# Designing a nanobody against a streptococcal DUF960 protein

How does a binder grip a sheet on which oily and charged side chains lie side by side? Covering hydrophobic surface is generally favorable, but stripping water from a neighboring charge is costly unless a polar partner takes its place. This is the problem posed by a site on a DUF960 domain-containing protein from Streptococcus, where strands and adjoining loops mix phenylalanines with glutamates and arginines.

The target sequence, possibly one domain of the protein, is: MRELYSLEKKWIKLMLKADFKGKKIITEQLSNAYVVSEEIARGFASIKLGTFTRIRYPFPERVPITMLVYIDDFKGYRPIEFLLHVVDGYVDELEIFDAAGFDIEDYSSIPLDNIKYQT

The starting nanobody (VHH) is: QLQLVESGGGLVQAGGSLRLSCTASGSAYYMGWFRQGPGKEREFVASINVEYGTTYYVDSVKGRFTISRDNAKNTLYLQMNSLKSEDTAVYYCAAHTAGSRGGWGHWGKGTRVTVSS

Predicted starting complex, target first:
């Protein structure tokens, strides 16, 4: 169990620039979030979250916000997707994967200058 | 459980065409094709966002392969044209559901494509 790294906080801050249903509750949960565990694999990352916030997200969406970070390199133009999972009303996981199925060799090197959102 | 069943593999001469199909038992966020050639690791070929229809391809197949989907039949296709011997592989259908496993968590058993020169 650990605090979020500064890079993880940066990703979350960028995701919270989007407008989506229940954003106020999710923002509160994320402001008090901590990391339970992580799995960093070549094909995806899974950062399991908990929160000290007791205010439940009341809507049914498992993934209320997705951030799409578009990159254009030798592997082509495609998004790396950041999905915020909510389970049983609480932030549960930040998932990162390449929509084209490529491995992500260095998550810290993902360029964050071409962002779109899905809600 | 999401099930994925591939079909359409076979033996084809270089320069030929083949169409692969994948029937899915449920909904997905992304669907895609991956392949594993002899002695190689599995590699990405093409993917499609199910809702928006946006497609992505590995450079080596751009202009030759087309991924598409029939939403009514819940079926994913890969049209493979101008086939080369290096396209010889087992082709796997895969899915990302966004509601269960992280990443590309659902895989078919594969269909074999052999391109003879």
């Amino acid at each position: 169990m650990r605090e979020l790294y500064s890079l993880e906080k940066k990703w979350i801050k960028l995701m919270l620039k989007a407008d989506f249903k229940g954003k106020k509750i999710i923002t509160e949960q994320l402001s008090n979030a901590y990391v339970v565990s992580e799995e960093i694999a070549r094909g995806f990352a899974s950062i399991k979250l908990g929160t000290f916030t007791r205010i439940r997200y009341p809507f049914p969406e498992r993934v209320p916000i997705t951030m799409l970070v578009y990159i254009d390199d030798f592997k082509g133009y495609r998004p790396i997707e950041f999905l915020l999972h909510v389970v049983d009303g609480y932030v549960d996981e930040l998932e990162i994967f390449d929509a084209a199925g490529f491995d992500i060799e260095d998550y810290s090197s993902i360029p964050l200058d071409n962002i779109k959102y899905q809600t | 459980q999401l099930q994925l069943v591939e079909s359409g593999g076979g033996l084809v001469q270089a320069g030929g065409s083949l169409r692969l199909s994948c029937t899915a038992s449920g909904s997905a966020y992304y669907m895609g094709w991956f392949r594993q050639g002899p002695g190689k690791e599995r590699e990405f070929v093409a993917s499609i966002n199910v809702e928006y229809g946006t497609t992505y391809y590995v450079d080596s197949v751009k202009g030759r392969f087309t991924i598409s989907r029939d939403n009514a039949k819940n079926t994913l296709y890969l049209q493979m044209n101008s086939l080369k011997s290096e396209d010889t592989a087992v082709y796997y259908c895969a899915a990302h559901t966004a509601g269960s496993r992280g990443g590309w968590g659902h895989w078919g058993k594969g269909t074999r494509v052999t391109v003879s020169s």

All structures and effects on binding here are computed predictions, not measurements. Residues are numbered sequentially along each chain, without an antibody numbering scheme. Each candidate makes one or two substitutions in the incumbent, the best binder so far, and these carry forward only if it ranks better.

1. Binder G99 only grazes target R62, so what does G99->F do? The candidate ranks about the same, and the starting design stays. The phenylalanine also just brushes R62, suggesting that the ring finds little to cover. Binder W104 gains a hydrogen bond to the backbone of target D98, without evident benefit.

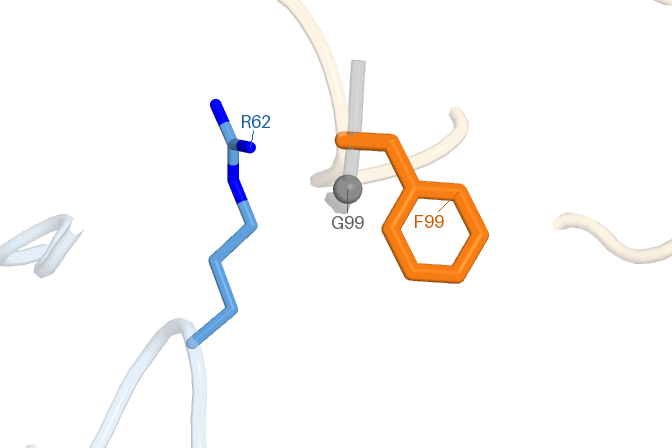
G99->F is shown beside target R62, with the old side chain gray, the new one orange and target residues blue. Throughout, dashed lines are the polar contacts of just the one model drawn; some don't hold up in repeat predictions, and the text doesn't count them.

2. What happens with Y56->R, which replaces a ring resting against target R78, P79, A99 and A100? The candidate is predicted to bind far worse. It cannot be placed reliably on the target, so its contacts are unknown. Lost ring packing and a positive charge near target R78 are plausible causes.

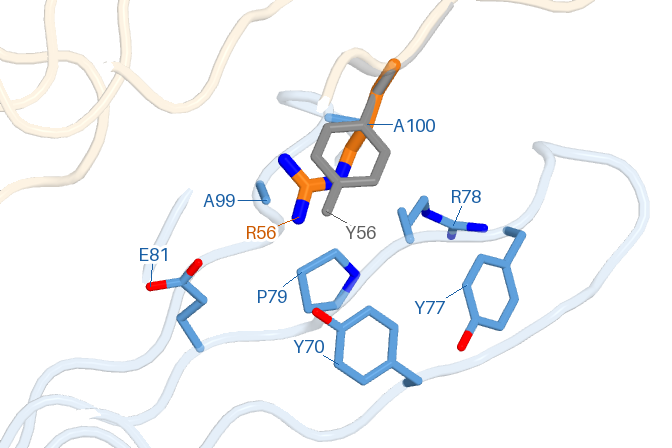
Y56->R is laid onto the earlier design's pose, near target R78, P79, A99 and A100.

3. Binder A98 lightly touches target R62, V63, L83 and H85, while binder G102 skims target F44 and E95. How do A98->L and G102->S fare together? They rank far better, and this candidate becomes the incumbent. The leucine packs against target V63, while the serine lies against target F44 and E95 and hydrogen-bonds to target S46 and E93. Both seem to turn loose approaches into well-matched contacts, one hydrophobic and one largely polar, but neither can be credited alone.

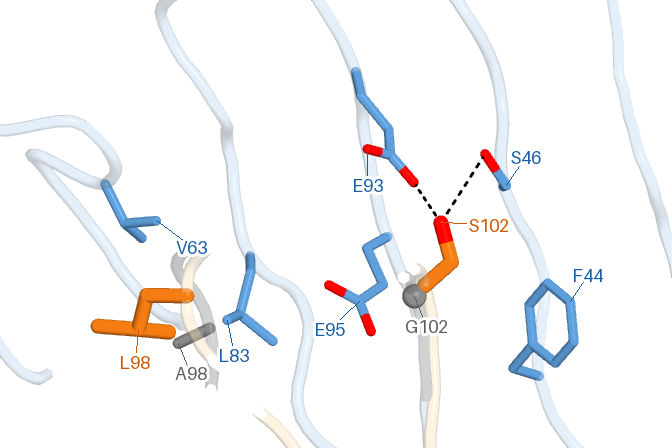
A98->L and G102->S are shown with target F44, S46, V63, E93 and E95.

4. The backbone of binder G103 hydrogen-bonds to target E95. What follows when G103->A adds a methyl group? The substitution is expected to reduce affinity. Alanine meets target F44 and F97, but the backbone bond goes, as do both hydrogen bonds of binder S102 and the packing of binder H96 against target E95. Even a small side chain appears to shift this loop.

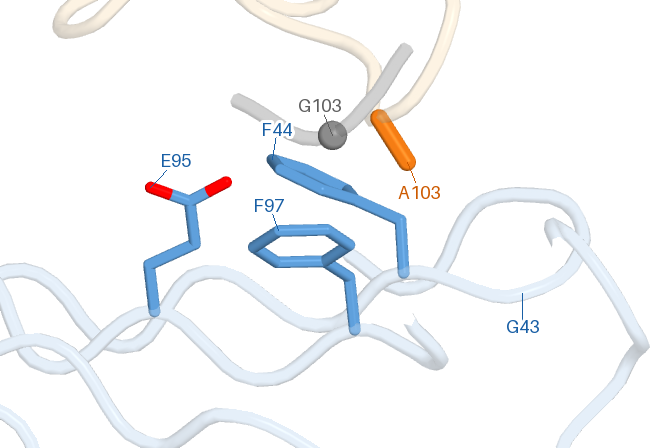
G103->A is shown with target G43, F44, E95 and F97.

5. Does S100->G matter, given that this serine has only a glancing contact with target R62? The ranking hardly moves, and the incumbent keeps its serine. Glycine makes no lasting contact with the target, so the side chain here probably contributes little.

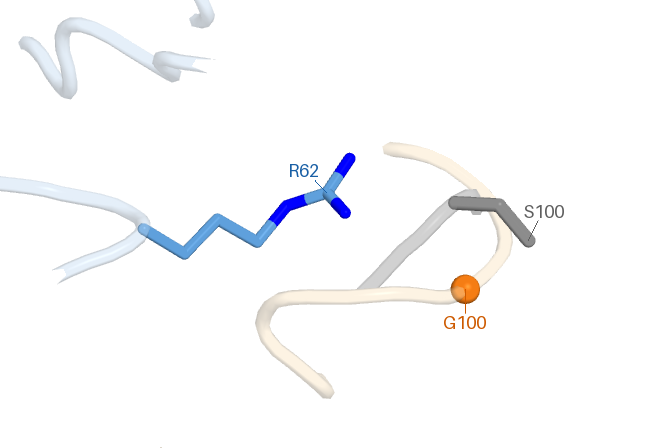
S100->G is shown beside target R62.

6. In the incumbent, binder Y56 lies against target Y77, R78, P79 and A100. How does Y56->P compare? It ranks far worse. Proline keeps only the contact with R78, and binder H96 stops packing against target E95. Since arginine also fares poorly, the broad tyrosine ring likely matters, and proline may additionally distort the backbone.

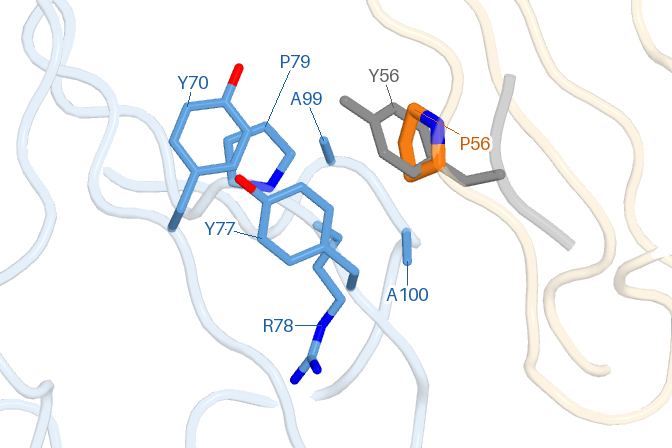
Y56->P is shown with target Y77, R78, P79 and A100.

7. What does G103->Y do in place of the glycine whose backbone bonds to target E95? Predicted binding is far worse. Tyrosine reaches target G43, F44, F97 and G101 and hydrogen-bonds to the backbone of the last. Yet the interactions lost with alanine are lost again, which suggests that the added contacts come at the expense of the loop's fit.

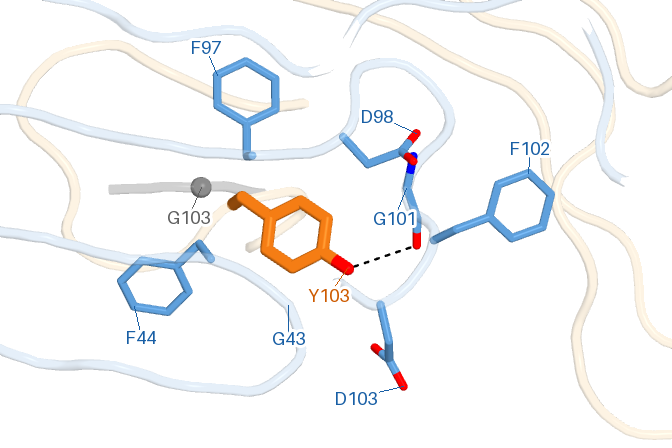
G103->Y is shown with target G43, F44, F97 and G101.

8. Binder L98 leans on target V63, and the backbone of binder G99 now hydrogen-bonds to target R62. What comes of introducing charges with L98->K and G99->E? The pair ranks worse. Lysine contacts target V63 and L83, but glutamate scarcely reaches R62 and the backbone bond disappears. Binder S102 also loses its hold on target F44 and S46. Placing charge by hydrophobic surface without gaining a salt bridge may explain the cost.

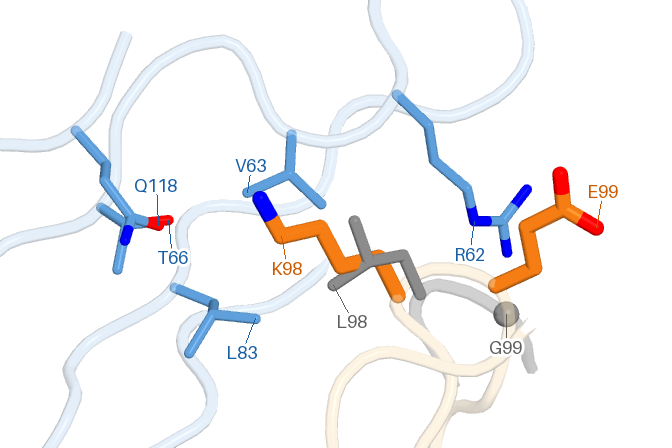
L98->K and G99->E are shown with target R62, V63 and L83.

9. Binder H96 hydrogen-bonds to target E95 and packs against it and target F97, while the backbone of binder G103 bonds to the same glutamate. What about H96->N with G103->L? This candidate is predicted to bind far worse, and no dependable arrangement of the complex emerges. The other substitutions at binder position 103 make leucine a suspect, but the effect of asparagine cannot be separated.

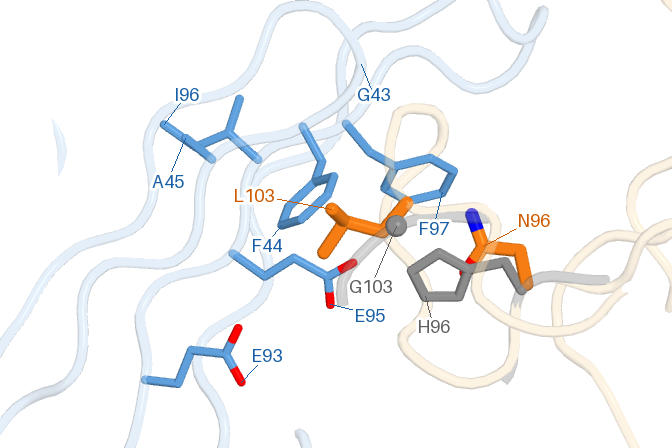
H96->N and G103->L are laid onto the earlier design's pose, near target F44, E95 and F97.

10. Binder S102 touches target F44 and E95 and bonds to target S46 and E93. Binder W104 covers target F97 and G101 and bonds to the backbone of target D98. Where do S102->M and W104->I leave the design? It ranks far worse. Methionine merely grazes target F44, and isoleucine retains only target G101. New contacts from binder L98 and R101 do not compensate. Losing the hydroxyl, the aromatic ring or both could be responsible.

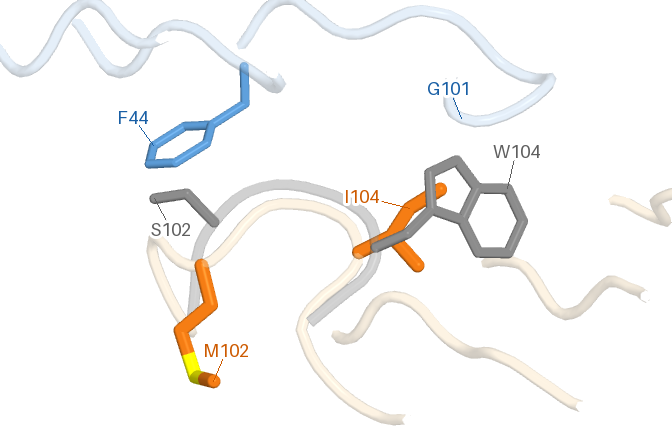
S102->M and W104->I are shown near target F44 and G101, with the old binder laid onto the new pose.

11. What if W104->Y alone changes the ring that covers target F97 and G101 and bonds to target D98? This substitution is expected to enhance affinity, and it joins L98 and S102 in the incumbent. Tyrosine packs against target F97, A99 and G101 and hydrogen-bonds to the A99 backbone. Elsewhere, binder Y56 gains a hydrogen bond to target Y70 and binder L98 reaches target H85, although other contacts loosen, including those of binder S102 and G103. The smaller ring may let the whole interface settle differently.

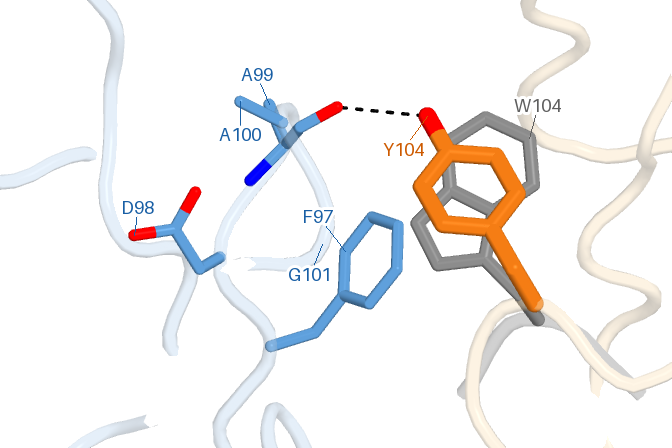
W104->Y is shown with target F97, D98, A99 and G101.

12. Binder L98 now rests on target R62, V63 and H85, while binder G103 skims target F44 and F97. How do L98->W and G103->W fare? The candidate ranks far worse and has no trustworthy placement on the target. Crowding is a reasonable guess, consistent with every other replacement of binder G103, though either tryptophan could contribute.

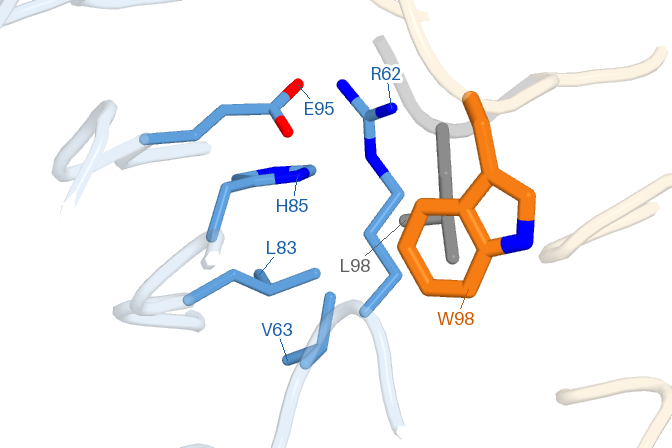
L98->W is shown with target R62, V63, L83 and H85.

13. What is the effect of S102->M with Y104->S, when the old serine only brushes target F44 and the tyrosine engages target F97, A99 and G101? A large reduction in affinity is expected. The modelled complex is too uncertain to give contacts. Removing the ring plausibly costs packing, but both candidates that lack it also carry M102, so the causes remain entangled.

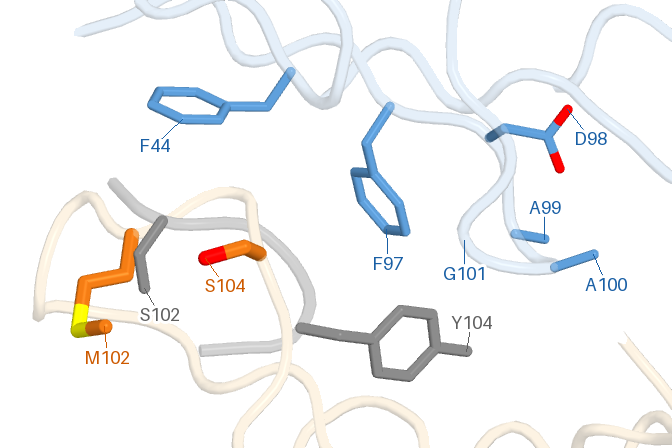
S102->M and Y104->S are shown with target F44, F97, A99 and G101.

14. Binder Y30 hydrogen-bonds to target E81 and lies against target E81, F97 and A99. What happens when Y30->F removes its hydroxyl? Predicted binding is essentially unchanged, and tyrosine stays. Phenylalanine keeps the packing without the hydrogen bond, implying that this bond adds little on balance.

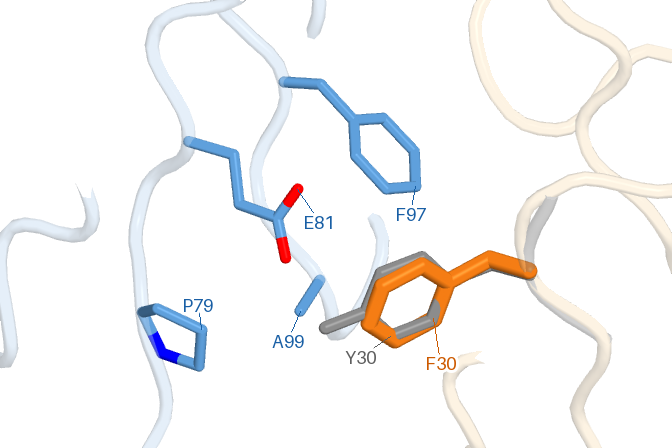
Y30->F is shown with target P79, E81, F97 and A99.

15. How does the design respond to Y30->D, at that same contact with target E81, F97 and A99, together with G99->Q, where glycine grazes target R62 and H85? It ranks far worse. Aspartate puts a negative charge close to target E81, and binder Y29 leaves that glutamate to bond with target T66. Glutamine hardly touches R62. Repulsion and lost ring packing are likely causes, although the aspartate is not tested alone.

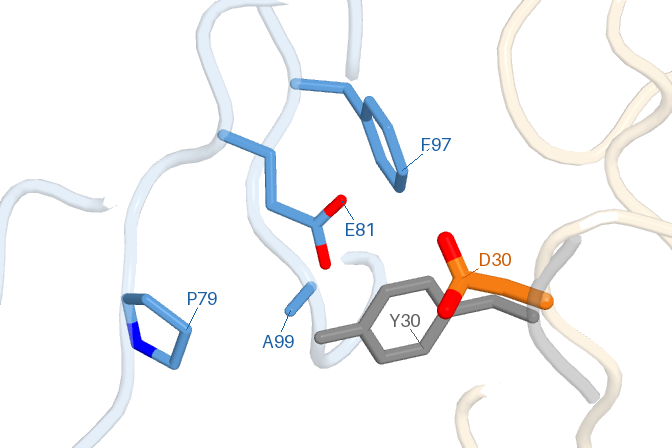
Y30->D is shown with target P79, E81, F97 and A99.

16. Binder S47 hydrogen-bonds to the backbone of target A99. What does S47->R bring? The candidate is predicted to bind far worse, with no reliable position on the target. Contacts therefore offer no explanation, but a long, charged side chain may not fit where serine approaches the backbone so closely.

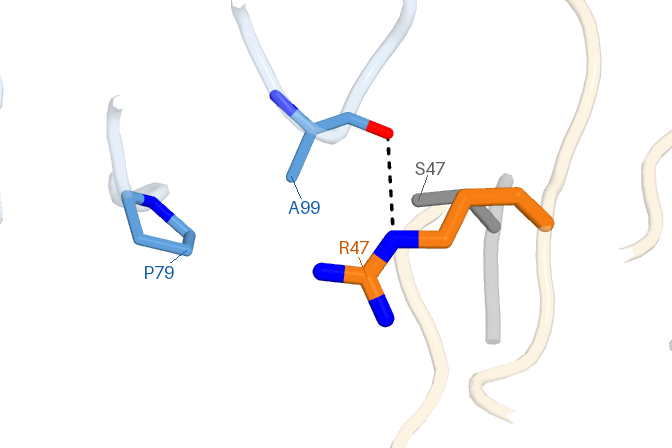
S47->R is shown with target P79 and A99.

17. Binder R101 stretches across target F44, S46 and K48. How does R101->T rank? It ranks worse. Threonine keeps only the contact with target F44, so arginine's reach seems useful despite the nearby positive charge of K48.

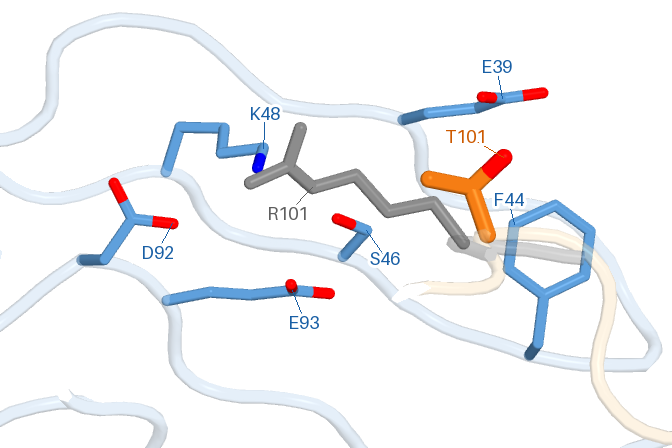
R101->T is shown with target F44, S46, K48 and E93.

18. What results when Y30->I puts a branched aliphatic side chain where tyrosine meets target E81, F97 and A99? Affinity is expected to fall sharply. Isoleucine still touches F97 and A99 but misses E81. Binder S47 also loses its bond to target A99, and binder Y104 its packing against target F97. Since phenylalanine is tolerated, the position apparently needs a flat ring as well as hydrophobicity.

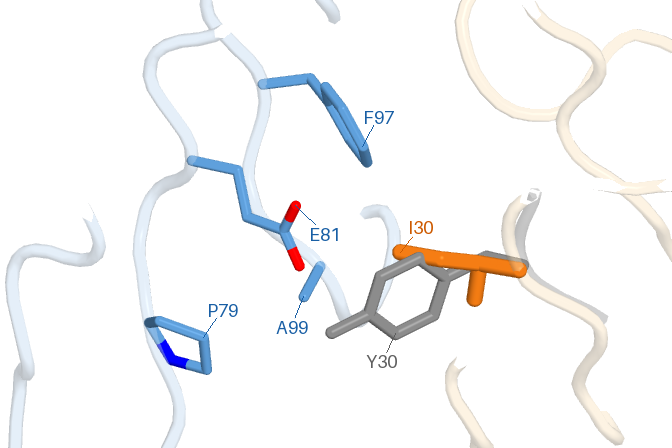
Y30->I is shown with target P79, E81, F97 and A99.

19. With binder Y30 against target E81, F97 and A99, and binder S102 just reaching target F44, what do Y30->N and S102->A do? Together they rank far worse. Asparagine makes only faint contact with E81 and F97, and binder Y29 again lets go of E81. Alanine packs against target F44 and E95, and binder G103 regains its backbone bond to E95. The other substitutions at binder position 30 point toward the missing ring, though alanine may share the cost.

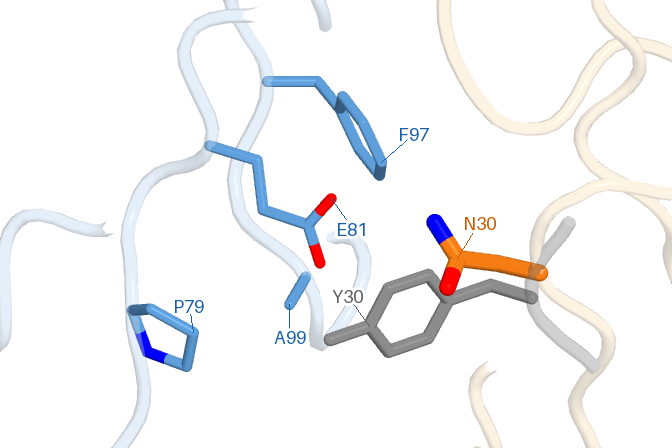
Y30->N is shown with target P79, E81, F97 and A99.

The best design overall is candidate 11, carrying A98->L, G102->S and W104->Y. It ranks far better than the start, and its interface is predicted with confidence.

Its sequence is: QLQLVESGGGLVQAGGSLRLSCTASGSAYYMGWFRQGPGKEREFVASINVEYGTTYYVDSVKGRFTISRDNAKNTLYLQMNSLKSEDTAVYYCAAHTLGSRSGYGHWGKGTRVTVSS

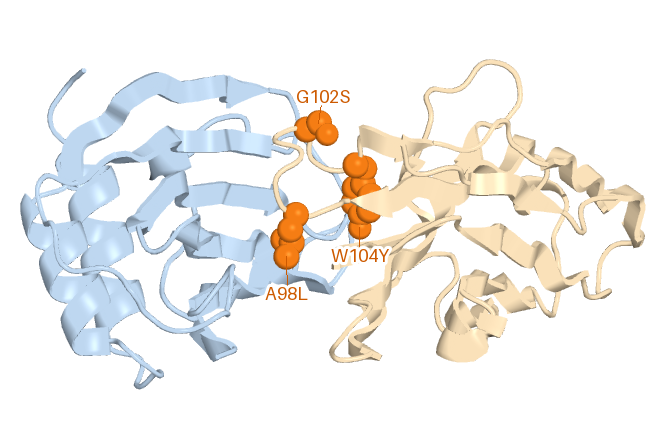
The final complex is shown with the target pale blue, the binder pale orange and side chains that differ from the start as orange spheres.

What, then, does this target want? The predictions favor aromatic rings around target F97, A99 and P79: tyrosine or phenylalanine at binder position 30, and tyrosine at binder positions 56 and 104. They also favor a small serine at binder position 47, a long arginine at 101, and leucine at 98 paired with serine at 102. Binder Y29 and H96 supply hydrogen bonds to target E81 and E95, though neither is tested alone.

The predictions favor keeping glycine at binder position 103, even over side chains that add contacts, while the single substitutions at binder positions 99 and 100 make little difference. They argue against removing the rings, adding bulk where the binder closely approaches the target, and placing negative charge beside target E81.